# Reading a minibinder's interface with a bacterial SET domain protein

The target, a bacterial SET domain-containing protein: MENKTTEFSFVLNVSKINGVGVFATHAISKGTKLNLFWERGRSLKIVPKAFLKYCIEDGKQYACATNFGRMSVGWYLNHSKTPNAFHKNYLYFANRNIKVGEEILIDYDTL

The starting binder, a 68-residue minibinder: GLTPFERALAAFDEVERNVDSMSKEDARQALRIIIEVARRSAHGTSGPDGFGLVNIRKAAERLLREVQ

Predicted complex (target, then binder):
Amino acid sequence: MENKTTEFSFVLNVSKINGVGVFATHAISKGTKLNLFWERGRSLKIVPKAFLKYCIEDGKQYACATNFGRMSVGWYLNHSKTPNAFHKNYLYFANRNIKVGEEILIDYDTL
Amino acid sequence: GLTPFERALAAFDEVERNVDSMSKEDARQALRIIIEVARRSAHGTSGPDGFGLVNIRKAAERLLREVQ
């Protein structure tokens, strides 16, 4: 079980919950930072509407990728009311121990 | 046809464009509908469109607070 992740700690696959999902490639201990977004972000006050789905609204600004031509796996996270991950200031952390092959889920209503 | 994200975005854009000419009650009602539809649609939408719907919900919530 690892207390550290990289962008290679996650893979996309078919989700039993919804379409495509994000899955752990190794066991991850509770509280570990999840490297789900590897592109550098920036804060923008105005985002073209076509890019809203590649940003996270944060008050009067949007936390966006600096380059919309490369996508991290994190944009495929599925929703659950019983998530195994949470975010804090748009950094993501394991909410409990995560088994190898387990789907990573967040509560969209907390975003 | 339009995706749930595209439909929600169009609905929010129309309200935002017209908010100053709508009655406060009409604006609040329209925004509450957009918030609920976007929230529920996001739960069933994977990939970037799901995050797009989350963003529409949050923008509508912010505008609703401003209309109060």
């Amino acid at each position: 079980m690892e207390n550290k992740t990289t962008e290679f700690s996650f893979v996309l696959n078919v989700s039993k919950i919804n379409g495509v999902g994000v899955f752990a490639t190794h066991a991850i201990s509770k509280g570990t930072k999840l490297n789900l977004f590897w592109e550098r972000g920036r804060s923008l006050k105005i985002v073209p509407k076509a890019f809203l789905k590649y940003c996270i609204e944060d008050g009067k600004q949007y936390a966006c990728a600096t380059n919309f031509g490369r996508m991290s796996v994190g944009w495929y996270l599925n929703h659950s009311k019983t998530p195994n991950a949470f975010h804090k200031n748009y950094l993501y952390f394991a909410n409990r121990n995560i088994k190898v092959g387990e789907e990573i889920l967040i509560d969209y209503d907390t975003l | 046809g339009l995706t749930p994200f595209e439909r929600a975005l169009a609905a929010f854009d129309e309200v935002e464009r017209n908010v100053d000419s709508m009655s406060k009650e009409d604006a609040r009602q329209a925004l509450r509908i957009i918030i609920e539809v976007a929230r529920r649609s996001a739960h069933g939408t994977s990939g970037p469109d799901g995050f797009g719907l989350v963003n529409i919900r949050k923008a509508a919530e912010r505008l609703l607070r401003e209309v109060q």

The site includes the target's stretch from Lys49 to Tyr62, the region around Trp75 and Tyr76, and Tyr108, Asp109 and Leu111 at the chain's end. The binder meets it with three helices and a loop.

All structures and outcomes here are computed, not measured. Each step edits the working design, the best binder so far, and is compared with it.

## Step 1: Positions 5, 39, 46 and 47

The edits are phenylalanine 5 to histidine, arginine 39 to histidine, serine 46 to alanine and glycine 47 to glutamate. The original residues touch, respectively, the target's Leu52 and Lys53, Asp109, Asn18, and (faintly) Trp75 and Tyr76. Is this a predicted gain, loss or wash?

Result: A large loss. The variant cannot be placed reliably on the target, and no single edit can be blamed.

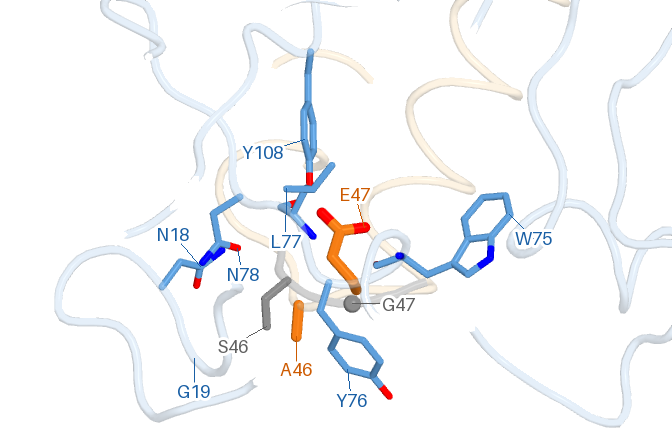
Glycine 47 to glutamate and serine 46 to alanine, laid onto the earlier pose near target Asn18, Trp75 and Tyr76, with old side chains gray, new ones orange and target residues blue. Here and below, any dashes link polar atoms that lie close in one sampled model; the discussion ignores those that don't recur across predictions.

## Step 2: Positions 9, 13, 48 and 62

Here leucine 9 goes to alanine, aspartate 13 to glutamate, proline 48 to aspartate and arginine 62 to tyrosine. The first two contact target Lys49, the proline meets target Lys53, Tyr54 and Tyr76, and the arginine pairs with target Glu57. Would this help or hurt?

Result: It is predicted to hurt. The binder's placement becomes uncertain, so contacts offer no explanation.

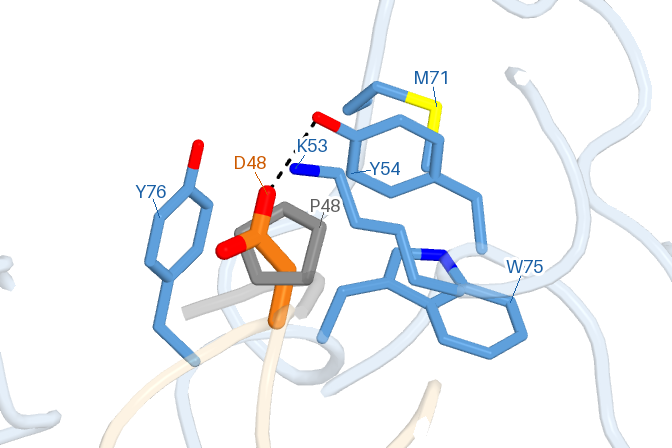
Proline 48 to aspartate, near target Lys53, Tyr54 and Tyr76.

## Step 3: Positions 9, 42, 46 and 48

This variant takes leucine 9 to proline, alanine 42 to leucine, serine 46 to leucine and proline 48 to lysine. The originals touch the target's Lys49, Tyr108, Asn18, and Lys53–Tyr54–Tyr76 patch, respectively. How would it fare?

Result: Likely far worse than the working design. No trustworthy arrangement emerges. A proline inside helix 1 could disrupt it, but that is only one suspect.

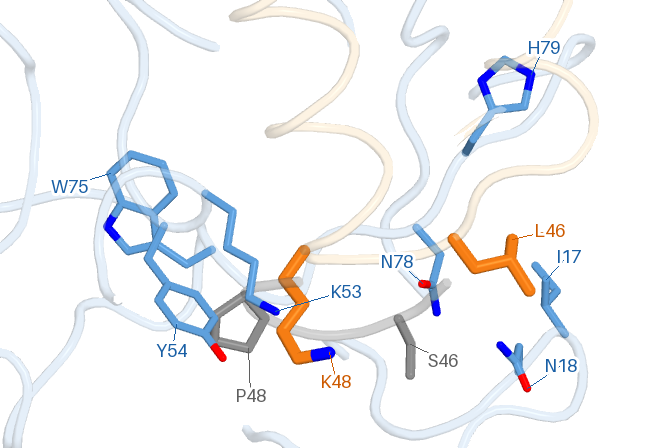
Proline 48 to lysine and serine 46 to leucine, near target Asn18, Lys53 and Tyr54.

## Step 4: Position 5

In helix 1, Phe5 rests against target Leu52 and Lys53. Does phenylalanine 5 to tyrosine give the target a stronger partner?

Result: Yes, a stronger predicted partner, and Tyr5 joins the working design. It touches target Lys53 but no longer Leu52, while a hydrogen bond to target Leu111's backbone passes from binder Arg57 to Lys58. A more polar ring may suit a lysine neighbor, though the contacts don't clearly explain the gain.

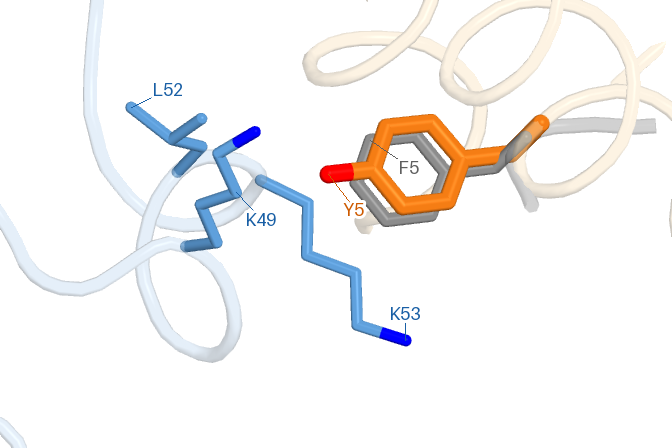
Phenylalanine 5 to tyrosine, beside target Lys49, Leu52 and Lys53.

## Step 5: Position 39

Arg39, in helix 2, forms a salt bridge with target Asp109. Is arginine 39 to valine a gain, loss or wash?

Result: A predicted loss. Valine only grazes the aspartate, probably lacking both the reach and the charge to engage it.

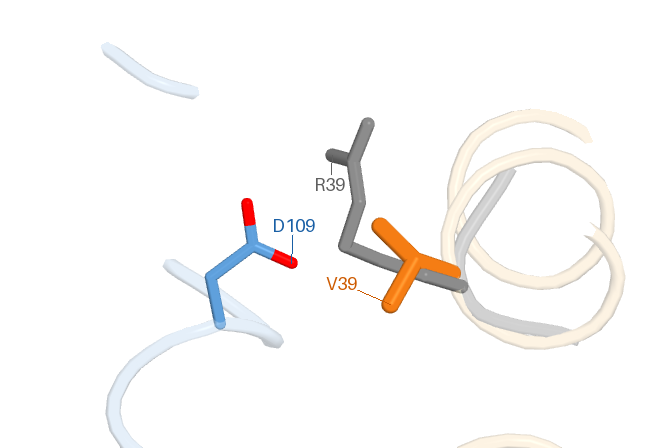
Arginine 39 to valine, opposite target Asp109.

## Step 6: Positions 50, 54, 56 and 59

Helix 3 takes glycine 50 to alanine, valine 54 to isoleucine, isoleucine 56 to valine and alanine 59 to histidine. The glycine brushes target Tyr108, the valine lies against target Tyr108 and Leu111, and the others make no lasting target contact. Would these edits help or hurt?

Result: They are predicted to help, and all four carry forward. Binder Ala50 and His43 now settle against target Tyr108, Ile54 keeps both partners, and His59 skims target Glu57 and Tyr62. Binder Gly44 loses its hydrogen bond to target Asn18. Snugger packing around Tyr108 is a plausible reason, but no edit earns individual credit.

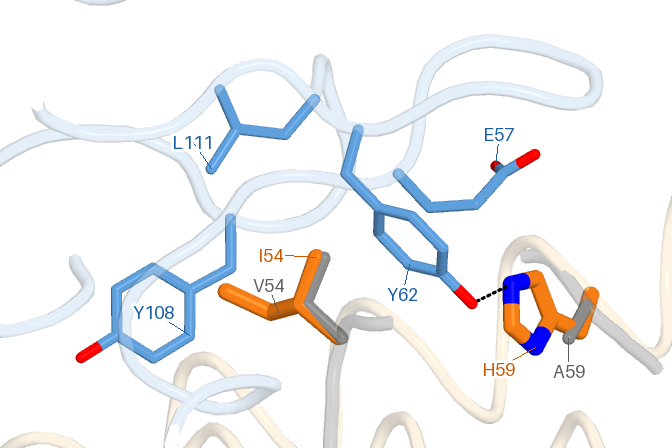
Valine 54 to isoleucine and alanine 59 to histidine, with target Glu57, Tyr62, Tyr108 and Leu111.

## Step 7: Position 49

Binder Asp49, early in helix 3, forms a salt bridge with target Lys53. How would a binder carrying aspartate 49 to tryptophan fare?

Result: Likely worse. The ring leans on the lysine, but the salt bridge goes, as does that lysine's contact with binder Pro48. Bulk seems a poor substitute for charge.

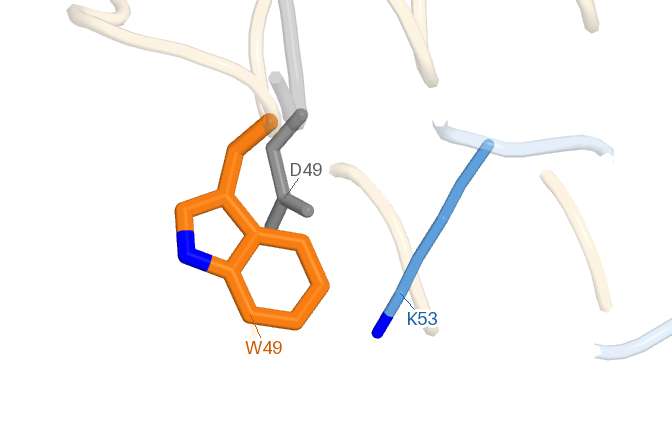
Aspartate 49 to tryptophan, beside target Lys53.

## Step 8: Position 62

Late in helix 3, Arg62 pairs with target Glu57 and hydrogen-bonds to target Gly59's backbone. Does arginine 62 to valine make a stronger partner?

Result: No, it is predicted to be weaker. Valine holds no consistent target contact, presumably being too short and nonpolar.

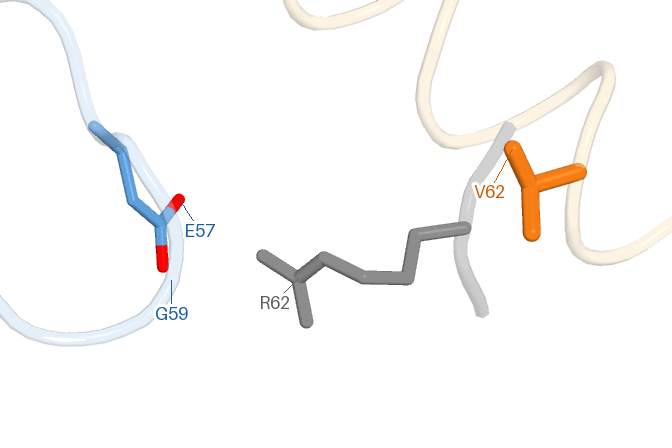
Arginine 62 to valine, near target Glu57 and Gly59.

## Step 9: Position 62

The same link to target Glu57 and Gly59 is edited differently, with arginine 62 to tyrosine alone. Gain, loss or wash?

Result: A loss, by prediction. The tyrosine rests on target Lys60 instead, and binder Lys58 loses its hydrogen bond to target Leu111. Together with step 8, this suggests that size cannot replace arginine's charge and hydrogen bonding.

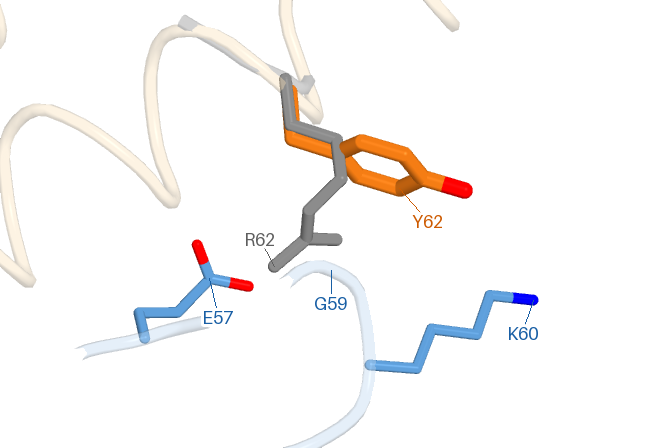
Arginine 62 to tyrosine, with target Glu57, Gly59 and Lys60.

## Step 10: Position 57

Binder Arg57, in helix 3, hydrogen-bonds to target Tyr108's backbone. Would arginine 57 to threonine help or hurt?

Result: It is expected to hurt. Threonine falls out of contact, and binder Arg39 loses its salt bridge with target Asp109. Despite small gains elsewhere, this suggests Arg57 steadies the target's chain end.

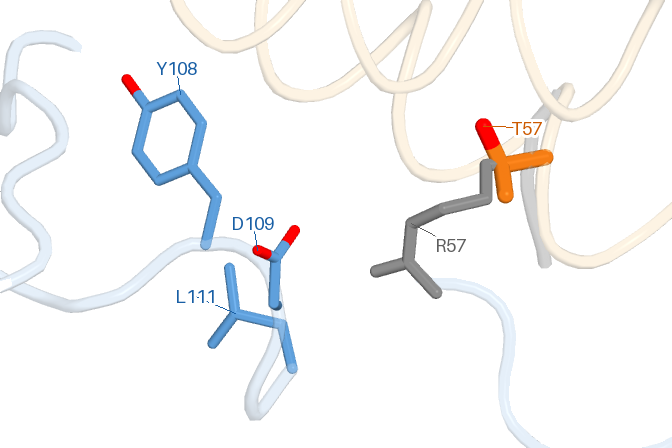
Arginine 57 to threonine, near target Tyr108, Asp109 and Leu111.

## Step 11: Position 48

Pro48 opens helix 3, nestled against target Lys53, Tyr54 and Tyr76. With proline 48 to methionine, how would the binder fare?

Result: Likely far worse. Methionine keeps those partners and adds target Met71, so contacts don't explain the drop. Proline's rigid ring may help set the start of the helix.

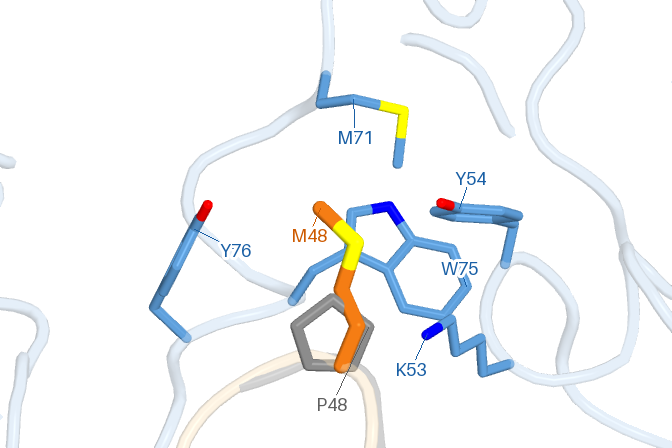
Proline 48 to methionine, among target Lys53, Tyr54, Met71 and Tyr76.

## Step 12: Position 49

Binder Asp49 is the salt-bridge partner of target Lys53. Does aspartate 49 to isoleucine strengthen the pairing with the target?

Result: No, predicted binding is much weaker. Isoleucine merely brushes target Tyr54, and binder Pro48, Asn55 and Lys58 each lose a contact. As with tryptophan, the missing negative charge probably matters.

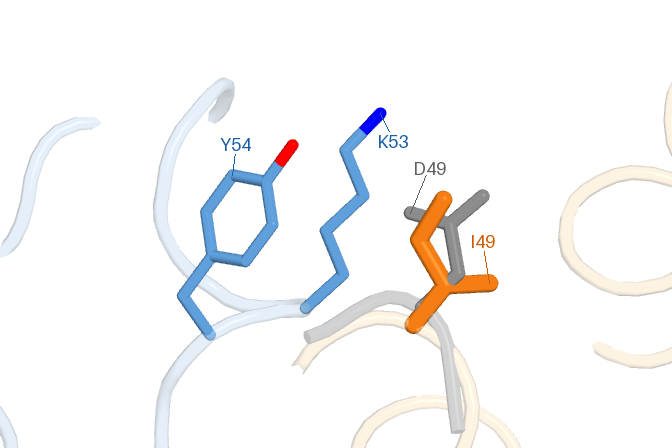
Aspartate 49 to isoleucine, near target Lys53 and Tyr54.

## Step 13: Positions 9, 48, 49 and 57

The edits are leucine 9 to lysine, proline 48 to isoleucine, aspartate 49 to glutamine and arginine 57 to valine. The leucine now only grazes target Lys49, while the others engage the target's Lys53–Tyr54–Tyr76 patch, Lys53 and Tyr108, respectively. Gain, loss or wash?

Result: A large predicted loss. Ile48 shifts toward target Phe68, Met71 and Trp75, and the other three lose contact. The binder's loop gains hydrogen bonds, but its Ala42 and His43 leave target Tyr108. Several edits may share the blame.

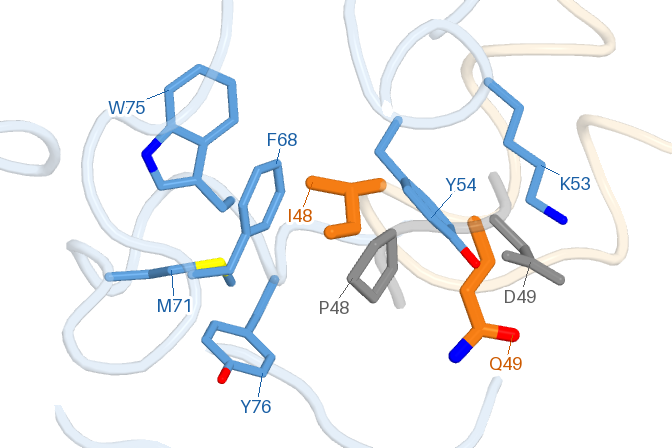
Proline 48 to isoleucine and aspartate 49 to glutamine, near target Lys53, Tyr54, Met71 and Trp75.

## Step 14: Position 51

Phe51, in helix 3, sits against target Ile56 and Trp75. Would phenylalanine 51 to tyrosine help or hurt?

Result: The prediction is that it hurts. Tyrosine keeps both contacts and adds a hydrogen bond to target Tyr92, so contacts alone don't account for this. Stripping water from a hydroxyl in these hydrophobic surroundings may cost more than the bond returns.

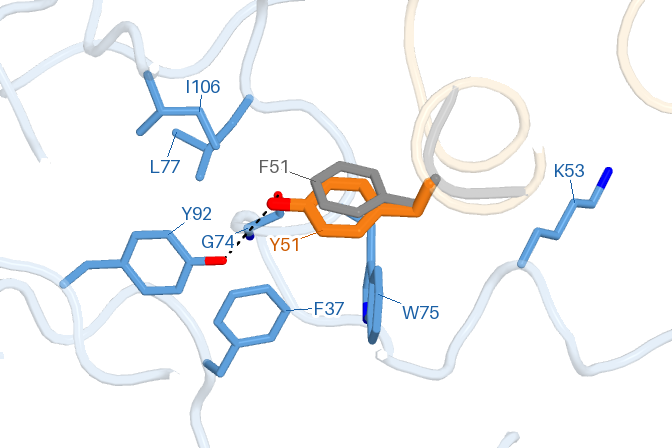
Phenylalanine 51 to tyrosine, near target Trp75, Leu77 and Tyr92.

## Step 15: Position 9

Leu9, in helix 1, makes only glancing contact with target Lys49. How would leucine 9 to phenylalanine fare?

Result: Likely on par with the working design, which keeps leucine. The ring lies against target Lys49 and Leu52, but extra contact here apparently adds little.

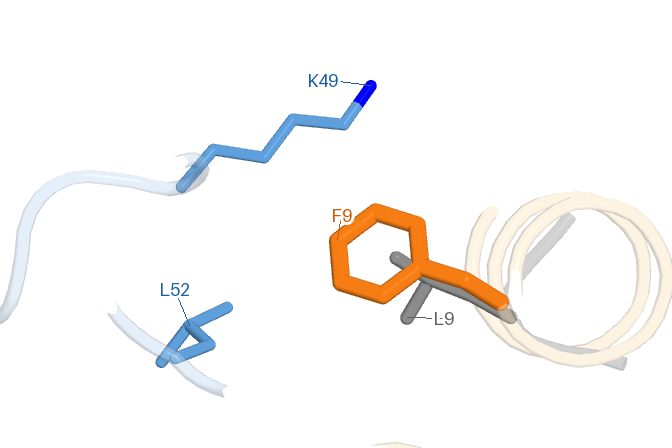
Leucine 9 to phenylalanine, beside target Lys49 and Leu52.

## Step 16: Position 57

Binder Arg57 reaches from mid-helix to target Tyr108's backbone. Does arginine 57 to proline give a stronger partner?

Result: No, a much weaker one is predicted. As with threonine, that hydrogen bond and binder Arg39's bridge to target Asp109 both vanish. Proline probably distorts the helix too.

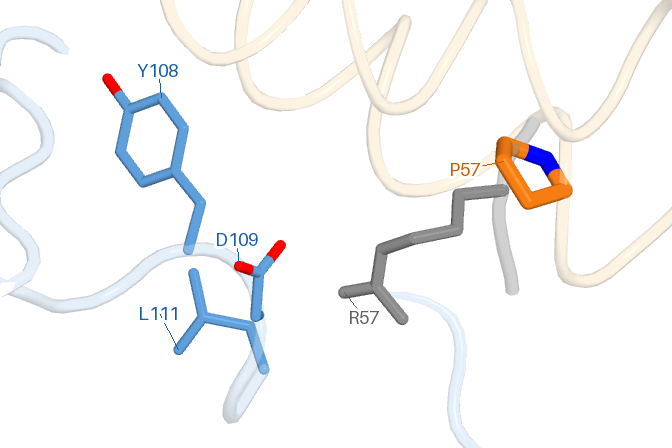
Arginine 57 to proline, near target Tyr108, Asp109 and Leu111.

## Step 17: Position 42

Ala42, in helix 2, tucks against target Tyr108. Is alanine 42 to glutamate a gain, loss or wash?

Result: A large computed loss. Glutamate still touches the tyrosine but brings negative charge close to target Asp109, and binder His43 loses its hold on both. Repulsion and crowding are plausible causes.

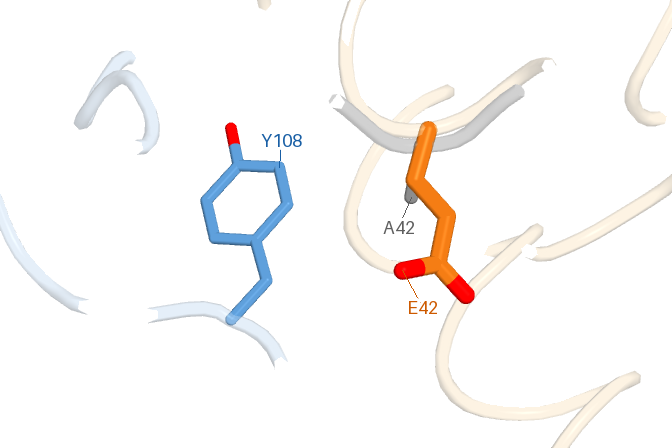
Alanine 42 to glutamate, against target Tyr108.

## Step 18: Positions 45, 48, 54 and 57

This variant takes threonine 45 to valine, proline 48 to isoleucine, isoleucine 54 to valine and arginine 57 to methionine. The threonine's backbone hydrogen-bonds to target Asn18, and the proline meets target Lys53, Tyr54 and Tyr76. The isoleucine and arginine contact target Tyr108, the former also Leu111. Would this help or hurt?

Result: It is predicted to hurt badly, leaving no dependable binding arrangement. The edits cannot be separated, though changing position 48 or 57 alone was already unfavorable.

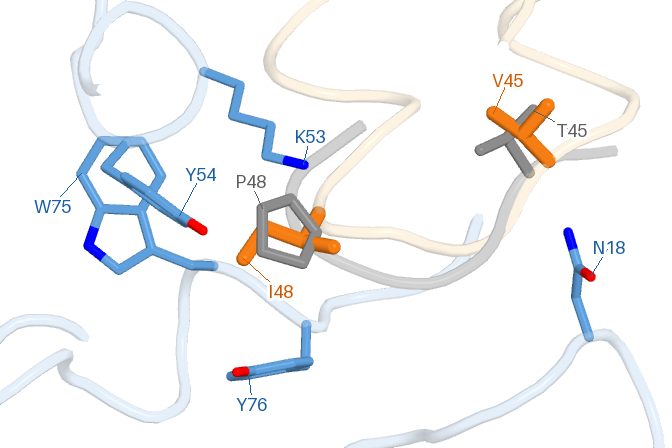
Proline 48 to isoleucine and threonine 45 to valine, near target Asn18, Lys53, Tyr54 and Tyr76.

## What this target wants

The best design comes from step 6 and carries Tyr5, Ala50, Ile54, Val56 and His59. It is predicted to bind far better than the start, with a confidently modelled interface.

Its sequence: GLTPYERALAAFDEVERNVDSMSKEDARQALRIIIEVARRSAHGTSGPDAFGLINVRKHAERLLREVQ

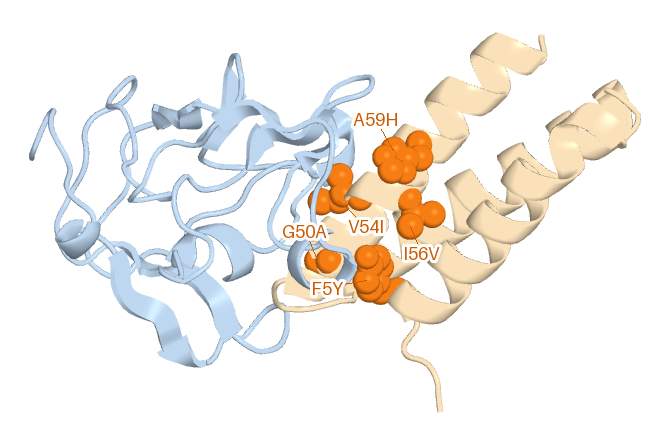
The whole final complex, with the target pale blue, the binder pale orange and side chains that differ from the start as orange spheres.

The predictions favor matched charges: binder Arg39 opposite target Asp109, Asp49 opposite target Lys53, and Arg62 opposite target Glu57. They also favor binder Arg57, which reaches target Tyr108's backbone. Binder Asn55 and Lys58 add backbone hydrogen bonds, though neither is edited here.

For packing, they favor binder Pro48 at the start of helix 3, Phe51 against target Ile56 and Trp75, and tyrosine at position 5. Binder Ala42, His43, Ala50 and Ile54 surround target Tyr108, with the last two supported only as part of a group. Binder position 9 accepts leucine or phenylalanine.

They disfavor neutral replacements for the salt bridges, an acid at binder position 42, a hydroxyl at 51, and replacing Pro48 or Arg57, especially with a mid-helix proline at 57. Added contacts alone are no guarantee of better predicted binding.